# Shaping a helical minibinder against a Streptomyces peptidoglycan-binding protein

The chemical problem at this site is that greasy and charged groups sit side by side. The target, a peptidoglycan-binding protein from an unclassified Streptomyces, presents a loop bearing tyrosine and leucines next to helices bearing arginine, lysine and aspartate. A binder has to cover nonpolar surface without leaving charges stripped of both water and partners.

The target sequence, possibly one domain of the protein: MNTGSADRNTIGLGSTGPEVEDLQQRLGQLYLYLGSADGIFTRDVQVALSRFQKARNIPEELGTYGPMTRGALVAETDSSDRDSYAQAAPRGRNR

The starting minibinder, 89 residues long: SEAEERRMLEEANEQLDYLIERLHEAAKRARDTPRHRRMMREIKRVLQRARNTHDELERNPFDPRRFEELMRLIRELERLINEFERAVA

In silico complex, binder last:
Amino acid sequence: MNTGSADRNTIGLGSTGPEVEDLQQRLGQLYLYLGSADGIFTRDVQVALSRFQKARNIPEELGTYGPMTRGALVAETDSSDRDSYAQAAPRGRNR
Amino acid sequence: SEAEERRMLEEANEQLDYLIERLHEAAKRARDTPRHRRMMREIKRVLQRARNTHDELERNPFDPRRFEELMRLIRELERLINEFERAVA
């Protein structure tokens, strides 16, 4: 579990790692991010995150993945790929 | 005017956000069928193009032709989502 006091772990443009990958997967489930979940927080991820924050009226800095944003996003999504249409990569769907 | 151009882009963005929310709700009801997968693939393709077009419009001086393309993509996206919503109802 992360500490609660250091904001050096704030996820935003330029961030990388498994938490970014999880963020990308969750934004993909909502069709807000359509790129690869490669763990790289690009501008496309930033735009998608901002769209989510605006749509849910989250009072945090747009384009950064803060605790209120994380809470809202996690509440609406799963880390597993149980929603086959939301996660339909072009890979065996015709079979 | 540049204020109106900014409002036009914001309105288009709001339409995209609304359509994405509708897509998400419909996708919860979808089944894993070839038809639903095909519809979703086409929706994602059009959505990606609309997003790319909107992003280009935001980054550059306003181009009315590119804005017209964005609005065509939004209309096509709405049509596809309407069909998808009916298919999963």

All structures and binding changes here are computed, not measured. Each mutant is built on and compared with the incumbent, the best design so far, and its substitutions carry forward only if it takes over that role.

## Mutant 1: L23I+R37E+L47Y

This mutant's predicted affinity is lower than that of the starting design. Binder Leu23, Arg37 and Leu47 originally rest against target Tyr31, Tyr85 and Leu34, respectively. The mutant cannot be placed reliably, so there are no new contacts to show which change hurts.

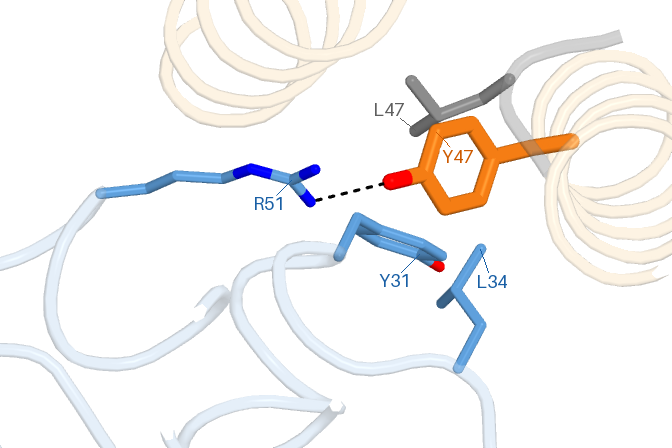
L47Y near target Tyr31, Leu34 and Arg51, with the old side chain gray, the new one orange and target residues blue. In every panel, a dashed line is a polar contact in that particular model; some don't hold up in repeat predictions, and the text doesn't count them.

## Mutant 2: N13D+R51N+E56L

With N13D+R51N+E56L included, the binder is expected to outbind the incumbent by a wide margin. On helix 1, binder Asp13 turns the former hydrogen bond with target Arg51 into a salt bridge. On helix 2, the binder's own Arg51 gives up hydrogen bonds to the backbone of target Tyr31 and Leu32, but its replacement, Asn51, puts no positive charge beside target Arg51. Binder position 56 makes no lasting contact either way.

The binder shifts, gaining hydrogen bonds from its His24 to the target Gln29 backbone and from its Gln48 to target Asp44. Better charge matching is a plausible explanation, though no substitution is isolated. All three carry forward.

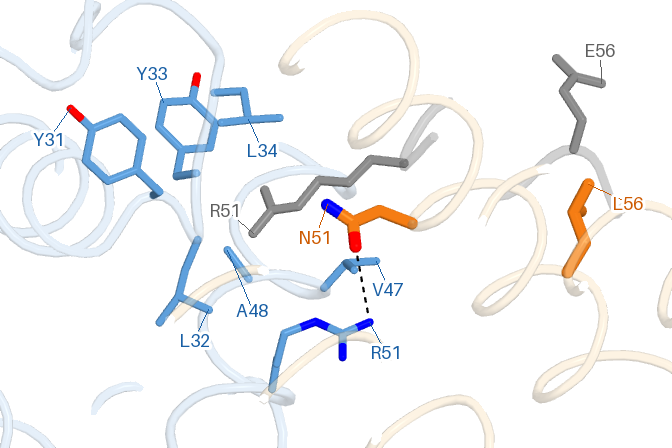
R51N and E56L, with target residues including Tyr31, Leu32, Leu34 and Arg51.

## Mutant 3: D13I+D55W

With D13I+D55W, modelled affinity falls steeply. Isoleucine cannot keep binder Asp13's salt bridge to target Arg51, and tryptophan is far bulkier than the binder Asp55 lying against target Val47. Either could explain why no dependable complex emerges.

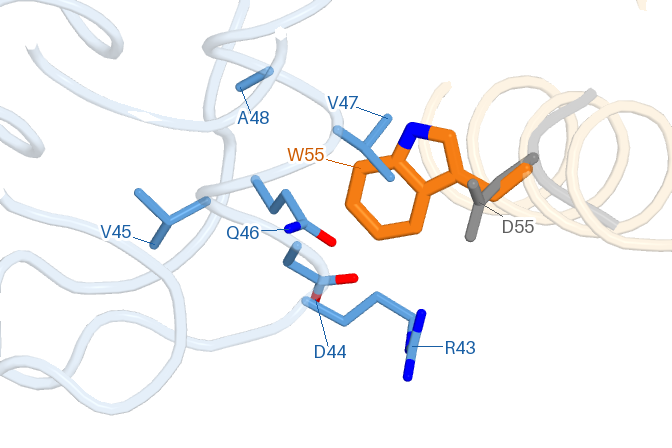
D55W overlaid on the incumbent complex, near target Arg43, Asp44 and Val47.

## Mutant 4: I20V+L47K

The predicted consequence of I20V+L47K is greatly weakened binding. Binder Ile20 covers target Tyr31 and Leu32, while binder Leu47 meets target Leu34. The mutant's placement is uncertain, but trimming one side chain and charging the other presumably spoils this nonpolar patch.

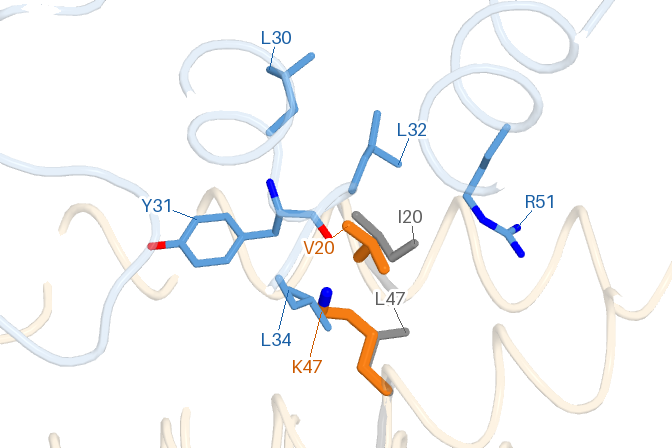
I20V and L47K overlaid on the incumbent complex, near target Tyr31, Leu32 and Leu34.

## Mutant 5: L16P+L23H+A27R

L16P+L23H+A27R is predicted to strongly disfavor complex formation. In the incumbent, binder Leu16 leans on target Arg51, and binder Leu23 and Ala27 touch target Tyr31. No convincing arrangement replaces these contacts. Proline may distort helix 1, and the two polar newcomers may fit poorly around the tyrosine.

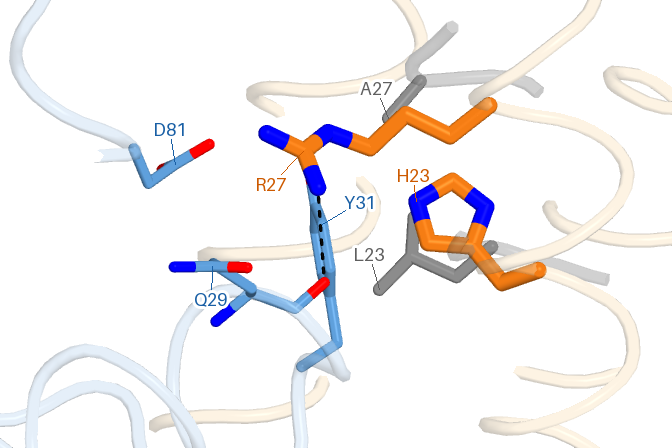
A27R and L23H, with target Gln29, Tyr31 and Asp81.

## Mutant 6: K44R+D55Q+E58N

Computed affinity for this mutant is far lower than the incumbent's. Binder Lys44 lies along target Tyr31 and Leu34, which arginine only grazes. Binder Asn58 drops Glu58's salt bridge to target Lys54, and binder His24 loses its hydrogen bond to target Gln29 while gaining contact with Leu30. Binder Gln55 adds a hydrogen bond to target Asp44, apparently too little to compensate.

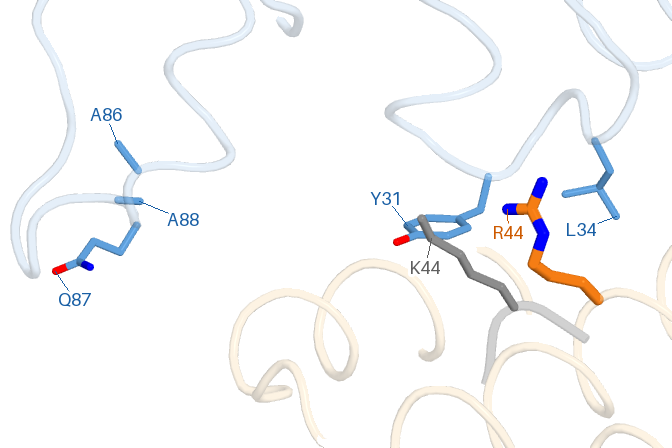
K44R, with target Tyr31, Leu34 and Ala86 through Ala88.

## Mutant 7: D13H+A27P+K44L

As long as it carries D13H+A27P+K44L, the binder is expected to fall far short of the incumbent. The substitutions remove the acid facing target Arg51, put proline into helix 1 beside target Tyr31, and replace the lysine spanning target Tyr31 and Leu34. Each is suspect, and there is no trustworthy structure to examine.

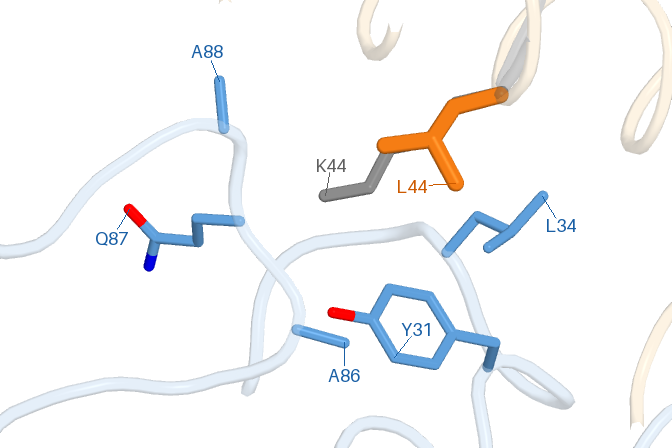
K44L overlaid on the incumbent complex, near target Tyr31 and Leu34.

## Mutant 8: D13E+A27L+L47R

With D13E+A27L+L47R, predicted affinity drops sharply. The binder finds no well-defined position. Its Glu13 keeps the charge that pairs with target Arg51 but has a longer reach, its Leu27 may crowd target Tyr31, and its Arg47 brings charge to target Leu34. Glutamate by itself remains untested.

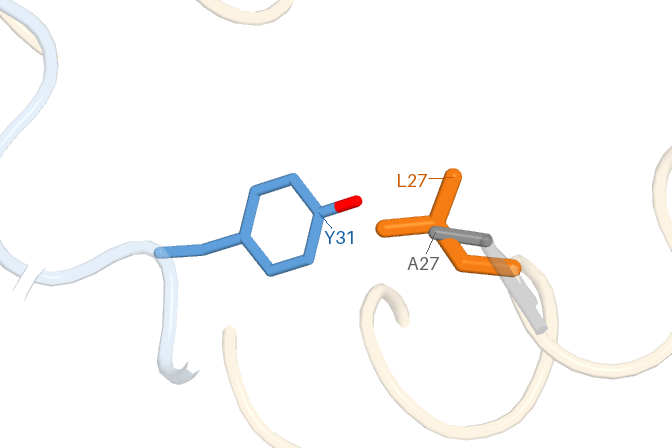
A27L overlaid on the incumbent complex, beside target Tyr31.

## Mutant 9: H24A+M40F

The modelled consequence of H24A+M40F is much weaker binding. Binder Ala24 still touches target Tyr31 but cannot make histidine's hydrogen bond to the target Gln29 backbone. Binder Phe40 keeps methionine's contact with that tyrosine and reaches target Ala88, while binder Lys44 loses the tyrosine. The extra contact seems not to repay these losses.

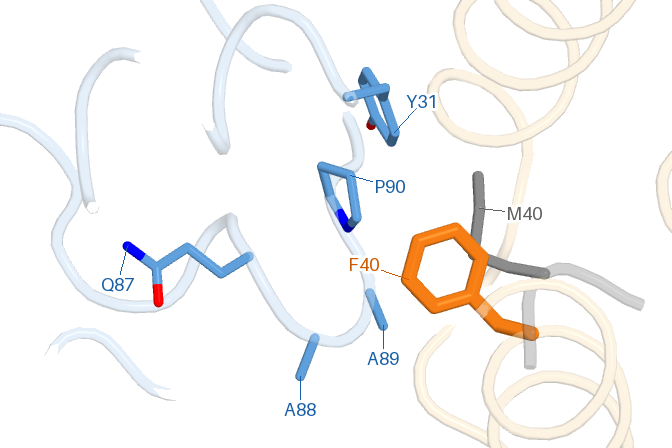
M40F, with target Tyr31 and Gln87 through Pro90.

## Mutant 10: L47F+E58I+R59N

By the prediction, L47F+E58I+R59N heavily disfavors complex formation. Removing binder Arg59 should ease repulsion from target Arg43. However, binder Glu58's salt bridge to target Lys54 also goes, and a rigid ring replaces the leucine against target Leu34. The complex is too uncertain to weigh these effects.

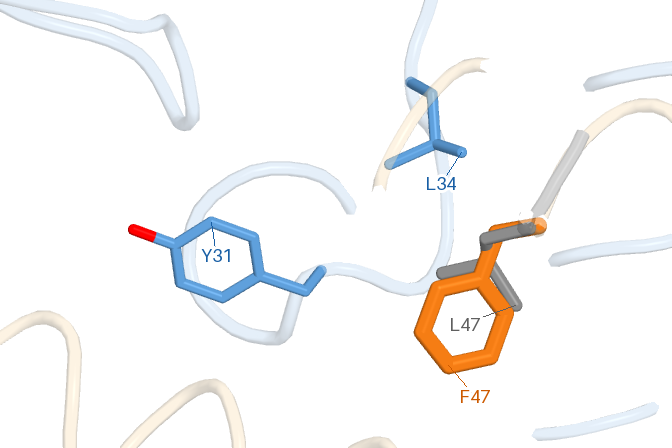
L47F overlaid on the incumbent complex, near target Tyr31 and Leu34.

## Mutant 11: H36Q+N51I+N52D

Predicted affinity for this mutant is higher than the incumbent's. Binder Ile51 lightly brushes target Leu32 and Val47, nonpolar neighbors that may suit it better than asparagine. Binder position 36 stays out of regular contact.

Yet binder Asp52 sits near the like-charged target Asp44, and the binder shifts, losing its His24 and Gln48 hydrogen bonds. The contacts do not really explain the gain. This mutant becomes the incumbent.

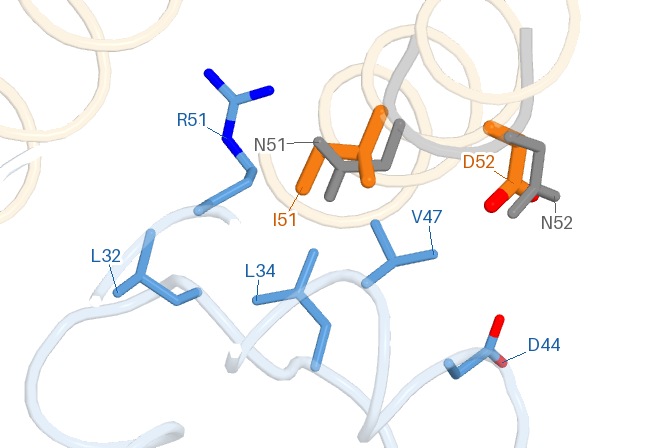
N51I and N52D, with target Leu32, Leu34, Asp44, Val47 and Arg51.

## Mutant 12: L23R+E58D

A binder carrying L23R+E58D is expected to underperform the incumbent badly. Arginine puts a charge where binder Leu23 meets target Tyr31, and aspartate may be too short to keep binder Glu58's bridge to target Lys54. Both are inferences, since the mutant does not dock reliably.

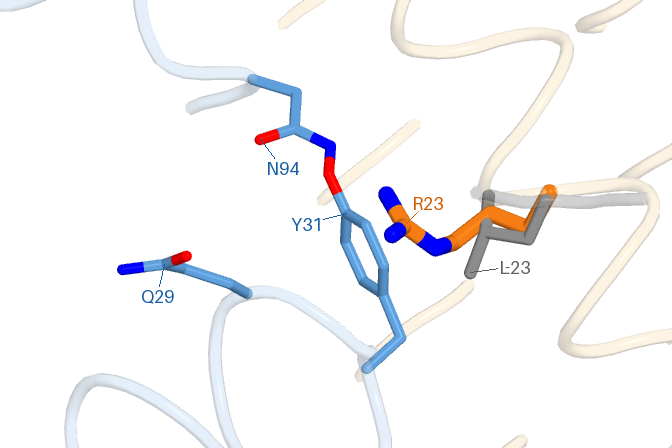
L23R overlaid on the incumbent complex, with target Gln29, Tyr31 and Asn94.

## Mutant 13: D13N+L16F+L47S

With D13N+L16F+L47S, computed affinity falls a long way. Binder Asn13 offers target Arg51 a hydrogen bond instead of a salt bridge, while binder Phe16 touches that arginine as leucine does. Binder Ser47 scarcely reaches target Leu34, and in the shifted complex binder Ile20 loses target Leu32. Weaker charge pairing and thinner nonpolar cover may both contribute.

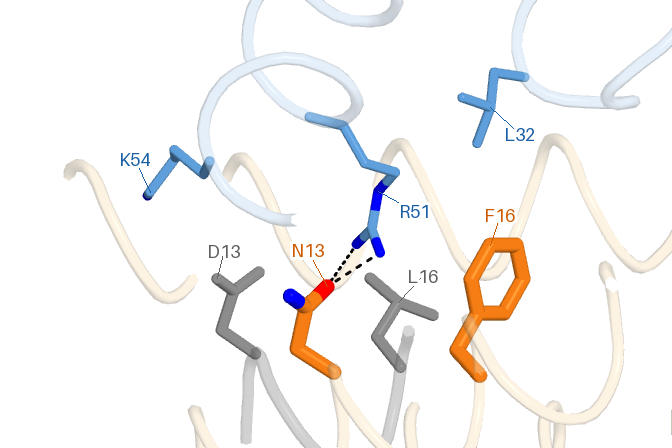
D13N and L16F, with target Leu32, Arg51 and Lys54.

## Mutant 14: Q15E+D17T

The predicted consequence of Q15E+D17T is strengthened binding. Binder Thr17 trades a salt bridge with target Arg51 for a hydrogen bond, and the backbone of binder Asp13 gains a hydrogen bond to the same arginine. Binder position 15 has no persistent contact before or after, and binder Glu58 loses its bridge to target Lys54. The arginine may simply be better seated. Both substitutions join the incumbent.

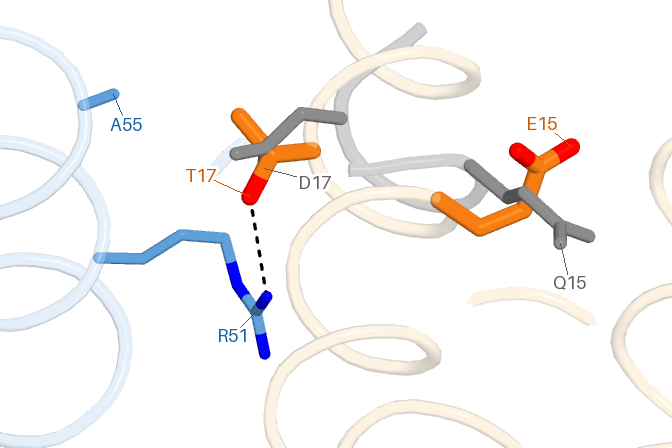
D17T and Q15E, with target Arg51 and Ala55.

## Mutant 15: L16W+R59Q

L16W+R59Q is expected to make complex formation much less favorable. Binder Trp16 presses on target Arg51, which leucine only skims, and binder Gln59 sheds both the repulsion and most of the contact with target Arg43. The binder moves, and its His54 gains a hydrogen bond to target Arg51 while its Thr17 and Asp13 backbone lose theirs. The large indole may be disrupting that network.

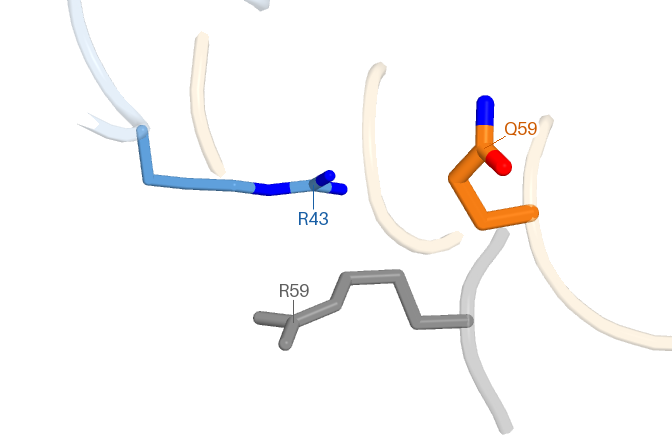
R59Q beside target Arg43.

## Mutant 16: D13Q+Q48M

Modelled affinity for this mutant is far below the incumbent's. Binder Asp13 now forms salt bridges with target Arg51 and Lys54, whereas binder Gln48 makes only glancing contact with target Leu34 and Asp44. The lost charge is the likelier cause, although no credible structure is available to check.

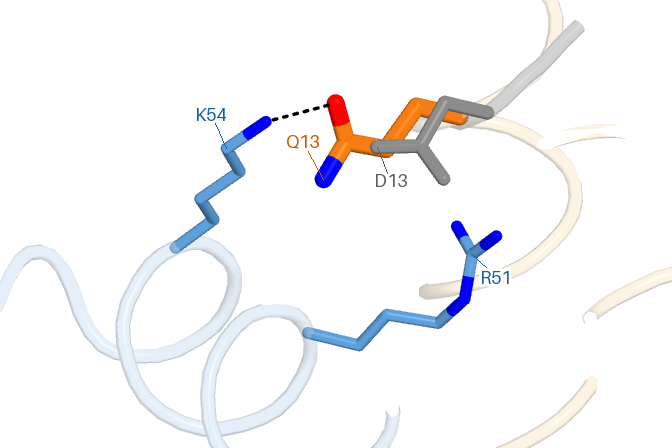
D13Q, with target Arg51 and Lys54.

## Mutant 17: T17N+H24K

With T17N+H24K included, the binder is predicted to trail the incumbent. Binder Asn17 keeps a hydrogen bond to target Arg51. Binder Lys24 still touches target Leu30 and Tyr31, but lacks the bond to the target Gln29 backbone that His24 has regained in the incumbent, and it brings positive charge near target Arg56.

Binder Asp13 also loses its backbone hydrogen bond and its bridge to target Lys54. Binder Glu58 picks up that lysine and binder Gln48 settles against target Leu34, seemingly without making up the difference.

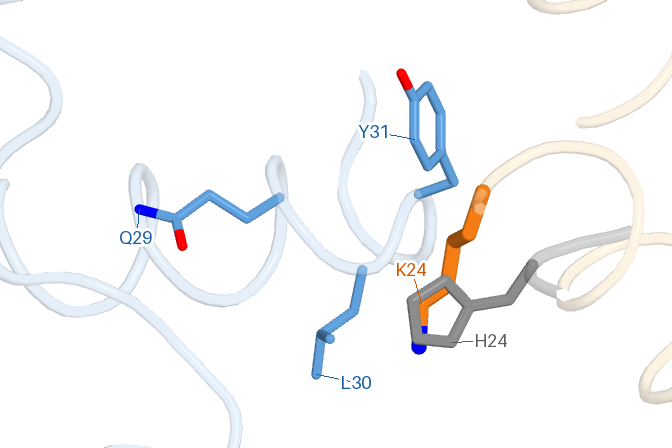
H24K, with target Gln29, Leu30 and Tyr31.

## What this target wants from a binder

The overall best design is mutant 14, predicted to bind far better than the start, with a confidently modelled interface. It carries N13D+Q15E+D17T+H36Q+R51I+N52D+E56L.

Its sequence: SEAEERRMLEEADEELTYLIERLHEAAKRARDTPRQRRMMREIKRVLQRAIDTHDLLERNPFDPRRFEELMRLIRELERLINEFERAVA

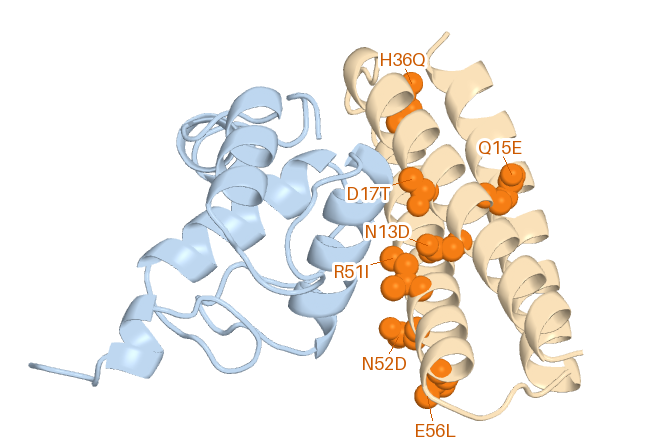
The final complex, with the target pale blue, the binder pale orange and side chains that differ from the start as orange spheres.

The predictions favor acidic and hydrogen-bonding groups opposite the target's basic residues. Binder Asp13 pairs with target Arg51 and Lys54, supported by binder Thr17, and every mutant replacing that aspartate fares much worse. Binder Glu21 and Asp55 pair with target Arg56 and Arg43, respectively. At binder position 51, the favored designs have a neutral side chain.

They also favor closely fitted, largely nonpolar cover over the target loop. Binder Ile20, Leu23, Ala27, Met40 and the long Lys44 side chain surround target Tyr31, as does binder His24, which also hydrogen-bonds to the target Gln29 backbone. Binder Leu47 meets target Leu34, and mutants with aromatic, charged or small polar replacements there all lose ground.

The predictions argue against proline in helix 1, added bulk or charge around target Tyr31, large rings at binder position 16, and positive charge near target Arg51 or Arg56. Because the substitutions always come in groups, each of these single-position preferences is an inference.